# Side-chain substitutions in a minibinder against a bacterial acyl-CoA thioesterase

A phenylalanine on a β-strand of a bacterial acyl-CoA thioesterase marks the site studied here, a valine-rich surface bordered by polar residues. The starting design is a helical minibinder of 86 residues. All structures and binding outcomes are computer predictions, not measurements.

Target sequence: MTPASIQVRLTDIDILGHVNNAIYLSYFEMTRIHYFNQLVGPDWDWMENGVVLVQNKVNYLLPIFLYDAPQIHMHCIHIGNKSFTLSYEVFVNGQLKTTGKSILVGFNAKKHQSIEIPEDMRTALLKLRQKQ

Starting binder: HDVEDEDDDFEDFDDADYDEIIQAAFEIWEKDMERMMKKMGKNGSGSSSKKQKQALYMLFFRLLDKYAQEEFDEFQRERDDDDDDQ

Here is the predicted structure of the unmutated complex.
């Protein structure tokens, strides 16, 4: 699968000239969409078989600037019964700038309930598994 | 002791713990949705159509991540305090 290509926008940049720390969470969301569109397709019912984000962690190693072209690699590093953990590595010109992790829990938005990870989603997550 | 850090392979909470976290977050979301719906009625826009109310519910589901993260952090702090180790 291809990494996510992110276009840094002027509105992403703070007054100090680099990507605002909160914007990285949006980049991770775009990265999840990029990967899951490839894995489960555009017709996946996110209302019936959705997720809720319960934790993000971000390590800001080096700043990212307006004309950088970040590439974000995503892997699945843990698969539980109702939860899974994703990892992110953000590269600019082959240099690691940022790492992150997200914990997500399966959720049916129509029934307002946490759910076990659906089998098709579990298969997709296994394709994202990072070698230890 | 801090040796429990050797579980870097991501100790997961039990399903029941995740159920509790999500339920608590959804209860907060429901209260906020109730306030928003009441506020819209007080603004004299008239009774909203059933479809408008459903659309508002769908928009407000996007806030659930925020509440779930807050409840997850609270739950994690309580677990850390209960380590009996202090």
């Amino acid at each position: 699968m291809t990494p996510a290509s992110i276009q840094v926008r002027l509105t992403d940049i703070d007054i100090l000239g680099h990507v605002n720390n909160a914007i990285y969470l949006s980049y991770f969301e775009m990265t999840r969409i990029h990967y899951f569109n490839q894995l489960v397709g555009p017709d996946w019912d996110w209302m019936e078989n959705g997720v809720v984000l319960v934790q993000n962690k971000v390590n800001y190693l080096l700043p990212i600037f307006l004309y950088d072209a970040p590439q974000i690699h995503m892997h699945c590093i843990h698969i539980g019964n109702k939860s899974f953990t994703l990892s992110y590595e953000v590269f600019v010109n082959g240099q690691l700038k940022t790492t992150g992790k997200s914990i997500l829990v399966g959720f049916n938005a129509k029934k307002h309930q946490s759910i076990e990870i659906p089998e098709d989603m579990r298969t997709a997550l296994l394709k994202l598994r990072q070698k230890q | 002791h801090d040796v429990e850090d050797e579980d870097d392979d991501f100790e997961d909470f039990d399903d029941a713990d995740y159920d509790e976290i999500i339920q608590a977050a959804f209860e907060i979301w429901e209260k906020d949705m109730e306030r928003m719906m009441k506020k819209m009625g007080k603004n004299g826009s008239g009774s909203s159509s059933k479809k408008q109310k459903q659309a508002l519910y769908m928009l407000f589901f996007r806030l659930l991540d925020k509440y779930a993260q807050e409840e997850f952090d609270e739950f994690q702090r309580e677990r850390d305090d209960d380590d009996d180790d202090q």

Binder helices 2 and 3 lie across the site, with Ile22 and Leu64 against target Val52 and Phe107. Every substitution is in the binder, and each design is compared with its parent, the best design up to that point.

## Design 1: Tyr57Glu and Phe72Tyr

Once Tyr57Glu and Phe72Tyr are in the sequence, predicted affinity is higher. Both sit in helix 3. Position 57 has no stable contact before or after, and Tyr72 rests on target Val54 and Gln55 as phenylalanine does. A hydroxyl may suit this partly polar edge, but the contacts do not explain the gain. This design becomes the parent.

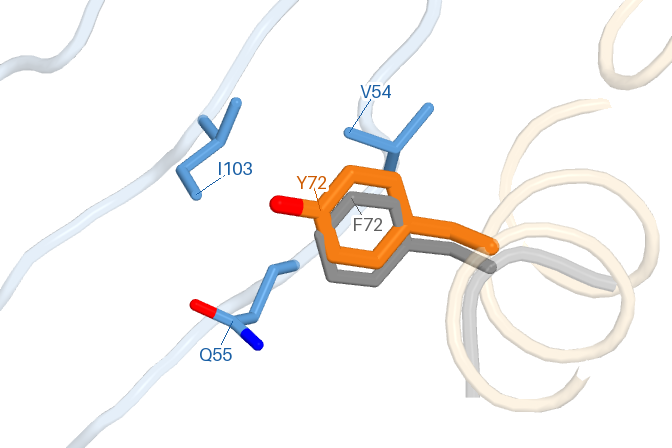
Phe72Tyr beside target Val54, Gln55 and Ile103, with the old side chain gray, the new one orange and target residues blue. Throughout, dashed lines are the polar contacts of just the one model drawn; some don't hold up in repeat predictions, and the text doesn't count them.

## Design 2: Phe10Leu and Ile22Ser

If Phe10Leu and Ile22Ser are introduced, the predicted verdict is severe impairment, with no reliable binding mode. In the parent, Phe10 of helix 1 touches target Ile77 and His78, while Ile22 contacts target Val52, Val105, Phe107 and Ser114. Small, polar serine probably cannot cover that largely hydrophobic patch.

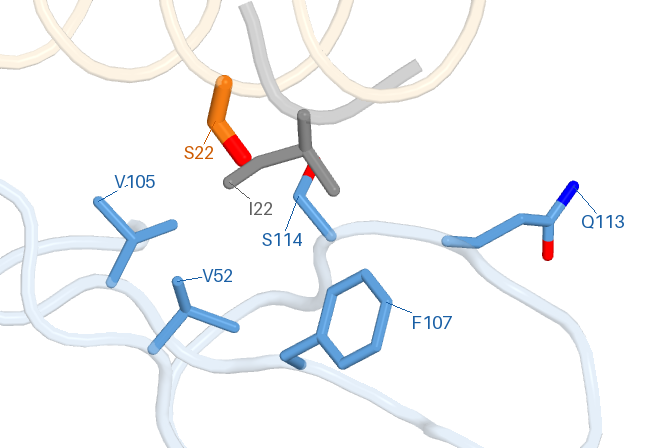
Ile22Ser among target Val52, Val105, Phe107, Gln113 and Ser114.

## Design 3: Phe61Tyr and Leu64Tyr

Swap in Phe61Tyr and Leu64Tyr, and the modelled binder ends up much weaker, its placement uncertain. The parent's Phe61 meets target Ala109, and Leu64 meets target Val52 and Phe107. Added hydroxyls, and a rigid ring at 64, may fit these nonpolar contacts poorly.

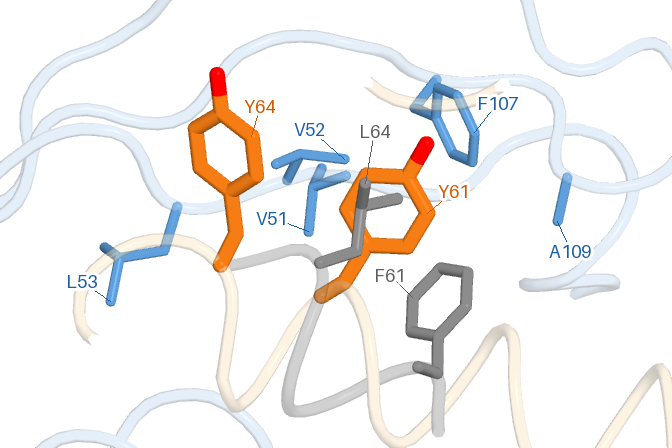
Phe61Tyr and Leu64Tyr overlaid on the parent's pose near target Val52, Phe107 and Ala109.

## Design 4: Phe26Arg and Tyr72Arg

Taken together, Phe26Arg and Tyr72Arg appear to disfavor predicted binding strongly, leaving no dependable complex. The parent's rings lie against target His112 (position 26) and target Val54 and Gln55 (position 72). Flexible, charged arginines are probably poor replacements for those flat surfaces.

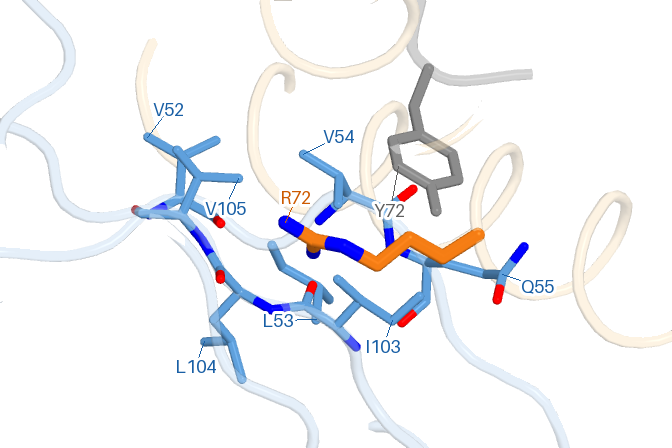
Tyr72Arg overlaid on the parent's pose near target Val54, Gln55 and Ile103.

## Design 5: Phe10Ala and Phe26Tyr

The effect of Phe10Ala and Phe26Tyr on computed binding is an improvement. Ala10 gives up the contacts with target Ile77 and His78, so that ring seems dispensable. Tyr26, in helix 2, stays against target His112 and adds a hydrogen bond to it, a plausible though not isolated source of the gain. Both substitutions pass into the new parent.

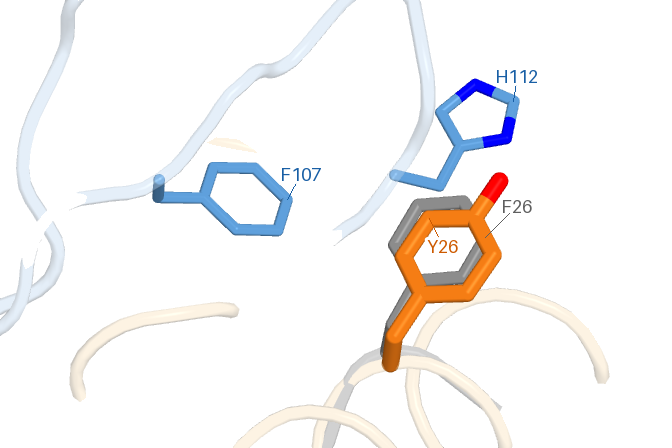
Phe26Tyr beside target Phe107 and His112.

## Design 6: Arg62Met, Leu64Val and Asp65Thr

Here is what Arg62Met, Leu64Val and Asp65Thr do: they sharply lower predicted affinity. Position 62 loses a marginal contact with target Glu29, and the shorter Val64 still reaches target Val52 and Phe107. Thr65 touches target Leu53 but lacks aspartate's hydrogen bond to its backbone, a likely anchor. The binder shifts: Phe60 gains target Phe107 and His112, while Ile22 trades target Val52 and Val105 for Gln113.

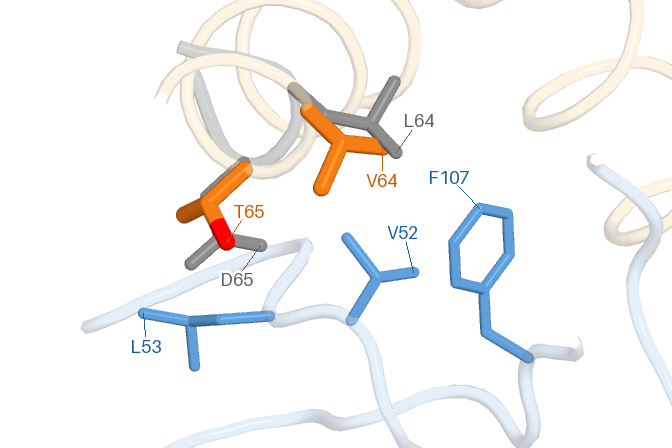
Leu64Val and Asp65Thr beside target Val52, Leu53 and Phe107.

## Design 7: Tyr26Met and Leu64Val

With Tyr26Met and Leu64Val in place, expected affinity is far lower, and the binder has no well-defined position. Methionine lacks the ring and hydroxyl that engage target His112. Valine, shorter than leucine and less favorable in helices, may also cover target Val52 and Phe107 less well.

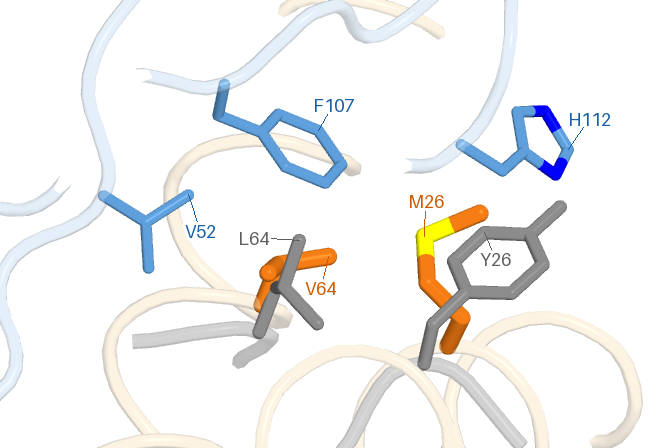
Tyr26Met and Leu64Val near target Val52, Phe107 and His112.

## Design 8: Asp2Glu and Glu4Asp

If Asp2Glu and Glu4Asp are introduced, the computed verdict is essentially no change. Both preserve charge in the N-terminal loop. Asp2 only grazes target Gln130, and neither new residue holds a contact. The parent is retained.

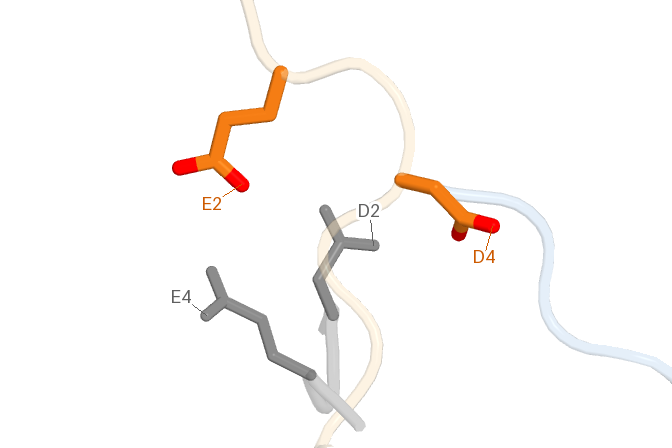
Asp2Glu and Glu4Asp, with the parent overlaid on the new pose and no target residue close enough to draw.

## Design 9: Met36Ile, Met37Lys and Leu64Met

Swap in Met36Ile, Met37Lys and Leu64Met, and the result is a stronger predicted binder. Positions 36 and 37, in helix 2, remain off the interface. Met64 keeps leucine's contacts with target Val52 and Phe107, and Phe60 gains target Phe107 and Ala109. Flexible methionine may let helix 3 settle better, though its contribution is not isolated. This design becomes the parent.

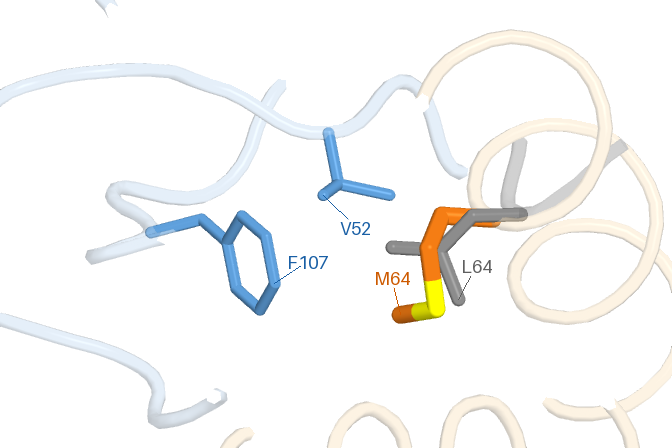
Leu64Met against target Val52 and Phe107.

## Design 10: Ser47Lys, Ala68Gly and Tyr72Phe

As a set, Ser47Lys, Ala68Gly and Tyr72Phe appear highly unfavorable to modelled binding, and no convincing pose emerges. In the parent, loop residue Ser47 has no lasting contact, Ala68 skims target Val52, Leu53 and Val54, and Tyr72 covers target Val54 and Gln55. Glycine may loosen helix 3 where it crosses this strand.

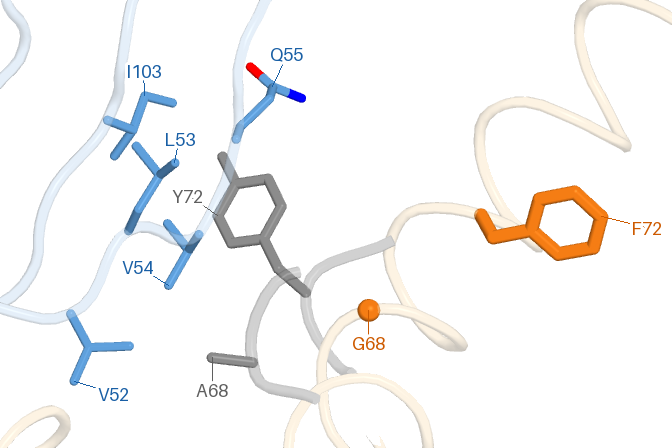
Ala68Gly and Tyr72Phe overlaid on the parent's pose along target Val52 to Gln55.

## Design 11: Tyr18His and Tyr72Phe

Judged against the parent, the effect of Tyr18His and Tyr72Phe is a reduction in predicted binding. His18, in helix 2, keeps tyrosine's contacts with target Ser83 and Val105 and hydrogen-bonds to Ser83, but binder Asp12 loses its own bond to that serine. Phe72 adds target Ile103 to its contacts. The new interactions apparently do not offset the smaller ring, missing hydroxyls or lost bond.

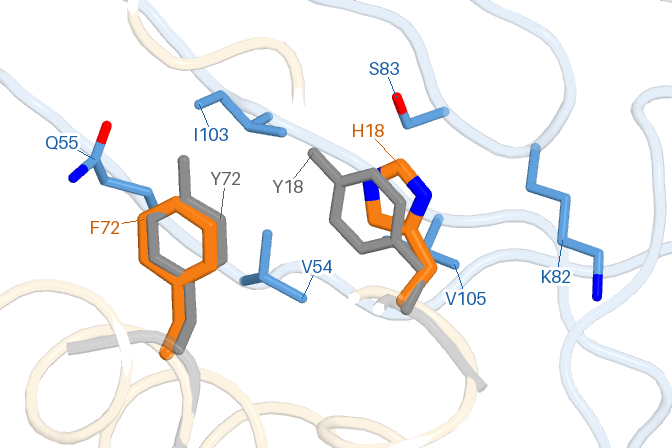
Tyr18His and Tyr72Phe near target Val54, Gln55, Ser83, Ile103 and Val105.

## Design 12: Tyr18His, Gln23Ala and Tyr72Phe

Tyr18His, Gln23Ala and Tyr72Phe lower predicted affinity greatly. Both rings keep the parent's packing partners, but now neither His18 nor Asp12 hydrogen-bonds to target Ser83. Only Gln23Ala distinguishes this sequence from design 11. Position 23 has no stable contact in either form, so any effect is presumably indirect.

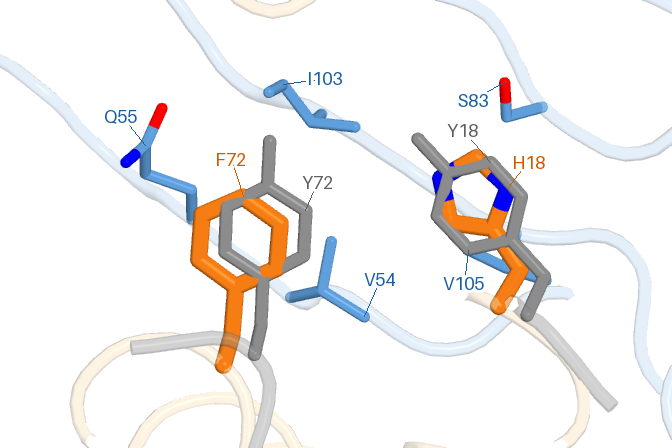
Tyr18His and Tyr72Phe beside target Val54, Gln55, Ser83 and Val105.

## Design 13: Ala68Gly and Asp82Ala

Once Ala68Gly and Asp82Ala are present, computed affinity is much lower and the binding mode is unresolved. Binder Asp82, late in helix 3, has no persistent contact in the parent. Suspicion again falls on glycine, which removes the methyl facing target Val52 to Val54 and tends to destabilize helices.

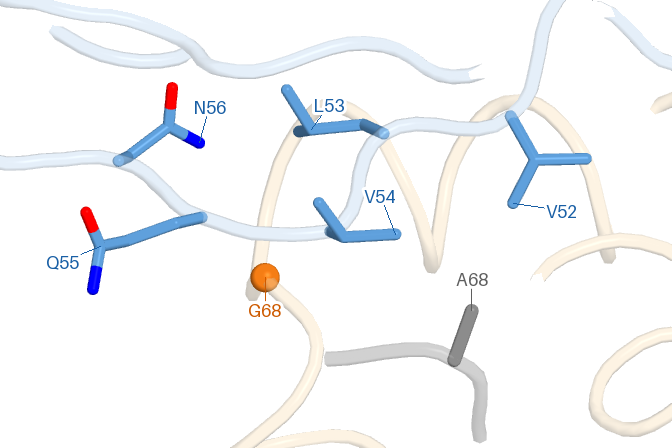
Ala68Gly overlaid on the parent's pose along target Val52 to Asn56.

## Design 14: Ile22Leu, Glu57Asp and Gln76Asn

If Ile22Leu, Glu57Asp and Gln76Asn are introduced, the modelled verdict is major impairment. Leu22 loses only target Gln113, and Asp57 retains the contact Glu57 now makes with target Met47. Asn76, probably too short, loses the hydrogen bond to target Gln55. Binder Asp12 also releases target His78 and Ser83, and Phe61 leaves target Phe107, suggesting widespread loosening.

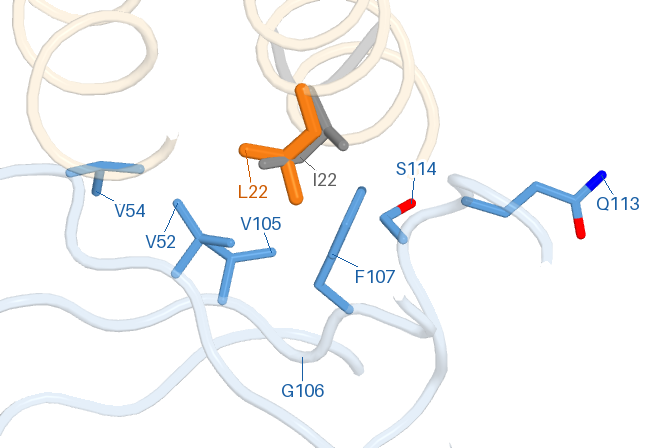
Ile22Leu among target Val52, Val105, Phe107, Gln113 and Ser114.

## Design 15: Tyr18Pro, Asp19Glu and Asp65Trp

Swap in Tyr18Pro, Asp19Glu and Asp65Trp, and the binder is predicted to be far weaker, without a credible pose. Proline removes the ring on target Ser83 and Val105 and may distort helix 2. Longer glutamate could disturb Asp19's salt bridge with target Lys82 and hydrogen bond to target Ser114. Bulky tryptophan replaces the carboxylate bonded to the target Leu53 backbone.

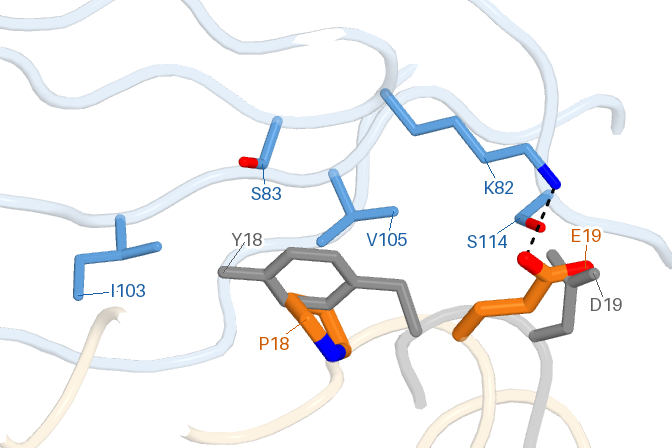
Tyr18Pro and Asp19Glu near target Lys82, Ser83, Val105 and Ser114.

## Design 16: Ala68Thr and Gln69Met

In combination, Ala68Thr and Gln69Met appear to disfavor computed binding heavily, leaving the pose in doubt. The parent's Gln69 lies on target Leu53 and Val54, with Ala68 just brushing the same strand. Branched threonine may crowd or strain the helix, while methionine removes a polar amide.

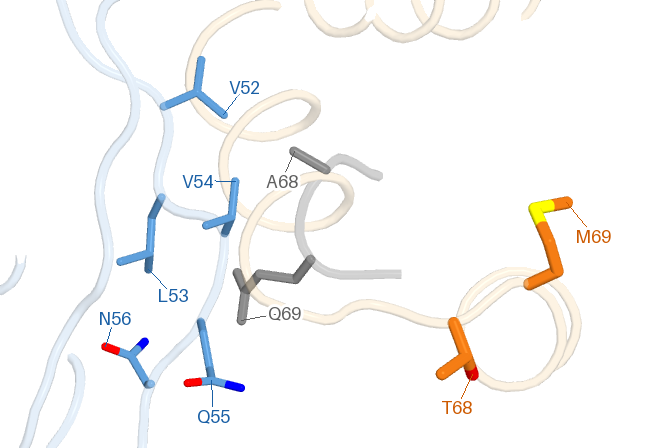
Ala68Thr and Gln69Met overlaid on the parent's pose along target Val52 to Asn56.

## Design 17: Asp65Tyr and Gln69Glu

The effect of Asp65Tyr and Gln69Glu on expected binding is a large reduction. Tyr65 adds contact with target Val52 but loses the hydrogen bond to the target Leu53 backbone. The charged Glu69 keeps only target Val54, and Glu57 leaves target Met47. As in design 6, packing at 65 seems an inadequate replacement for the bond.

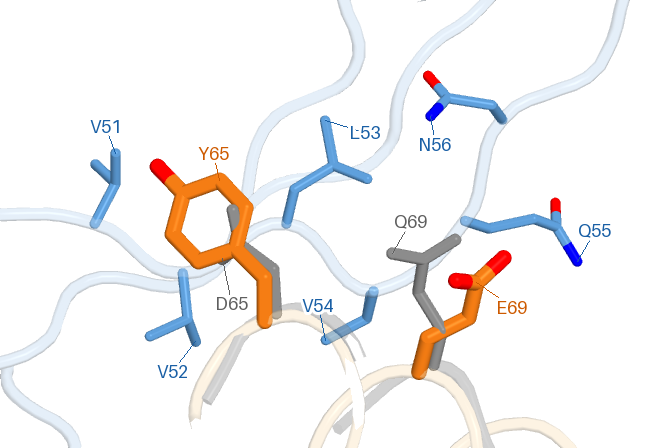
Asp65Tyr and Gln69Glu along target Val51 to Asn56.

## Design 18: Asp12Pro, Phe61Asn and Ala68Val

Asp12Pro, Phe61Asn and Ala68Val lower modelled affinity steeply. Pro12 forfeits the loop's hydrogen bonds to target His78 and Ser83. Phe61 covers target Met47, Phe107 and Ala109, whereas polar Asn61 only brushes target Met47 and His112, and Phe60 also leaves Phe107. These losses probably outweigh new packing of Val68 on target Val52 and Val54, and of Trp29 on target His112.

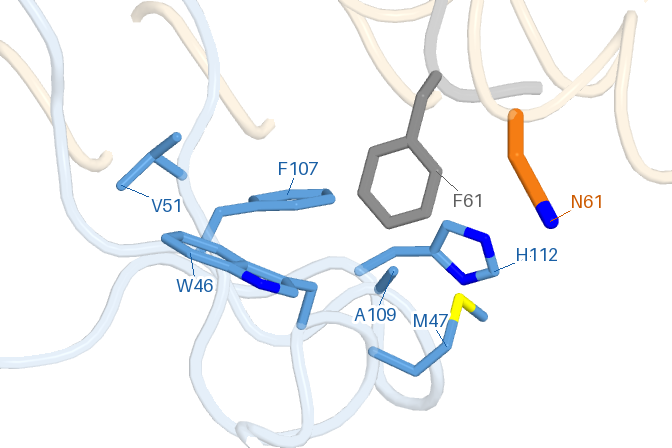
Phe61Asn near target Met47, Phe107, Ala109 and His112.

## The resulting binder

Design 9 is the best overall, with a confidently modelled interface and far better predicted binding than the start. It carries Phe10Ala, Phe26Tyr, Met36Ile, Met37Lys, Tyr57Glu, Leu64Met and Phe72Tyr.

Final binder: HDVEDEDDDAEDFDDADYDEIIQAAYEIWEKDMERIKKKMGKNGSGSSSKKQKQALEMLFFRLMDKYAQEEYDEFQRERDDDDDDQ

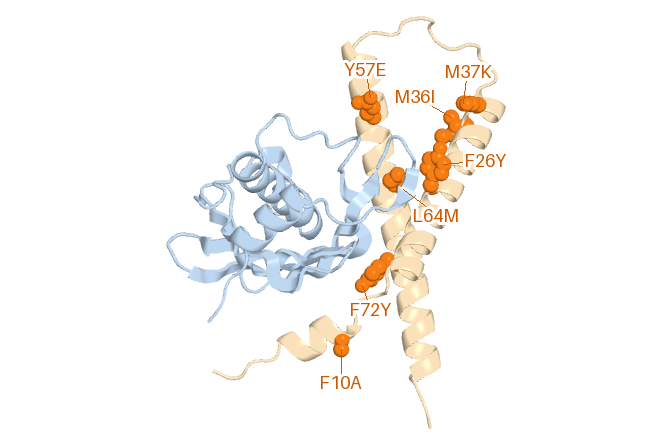
The final complex, with the target pale blue, the binder pale orange and side chains that differ from the start as orange spheres.

## What the target favors

Since substitutions come in groups, individual preferences are inferences. The predictions favor a hydrophobic center over target Val52, Val105 and Phe107, formed by binder Ile22, Phe60, Phe61 and Met64. Tyrosines suit the rim: 18 on target Ser83 and Val105, 26 on target His112, and 72 on target Val54 and Gln55.

They also favor polar anchors of the proper length: Asp12 to target His78 and Ser83, Asp19 to target Lys82 and Ser114, Asp65 to the target Leu53 backbone, and Gln76 to target Gln55. Along that last strand, small, helix-forming Ala68 and neutral Gln69 are preferred.

The predictions advise against polar residues in the center, arginines in place of rim aromatics, valine or tyrosine at 64, glycine or branched residues at 68, and trading anchoring hydrogen bonds for extra packing.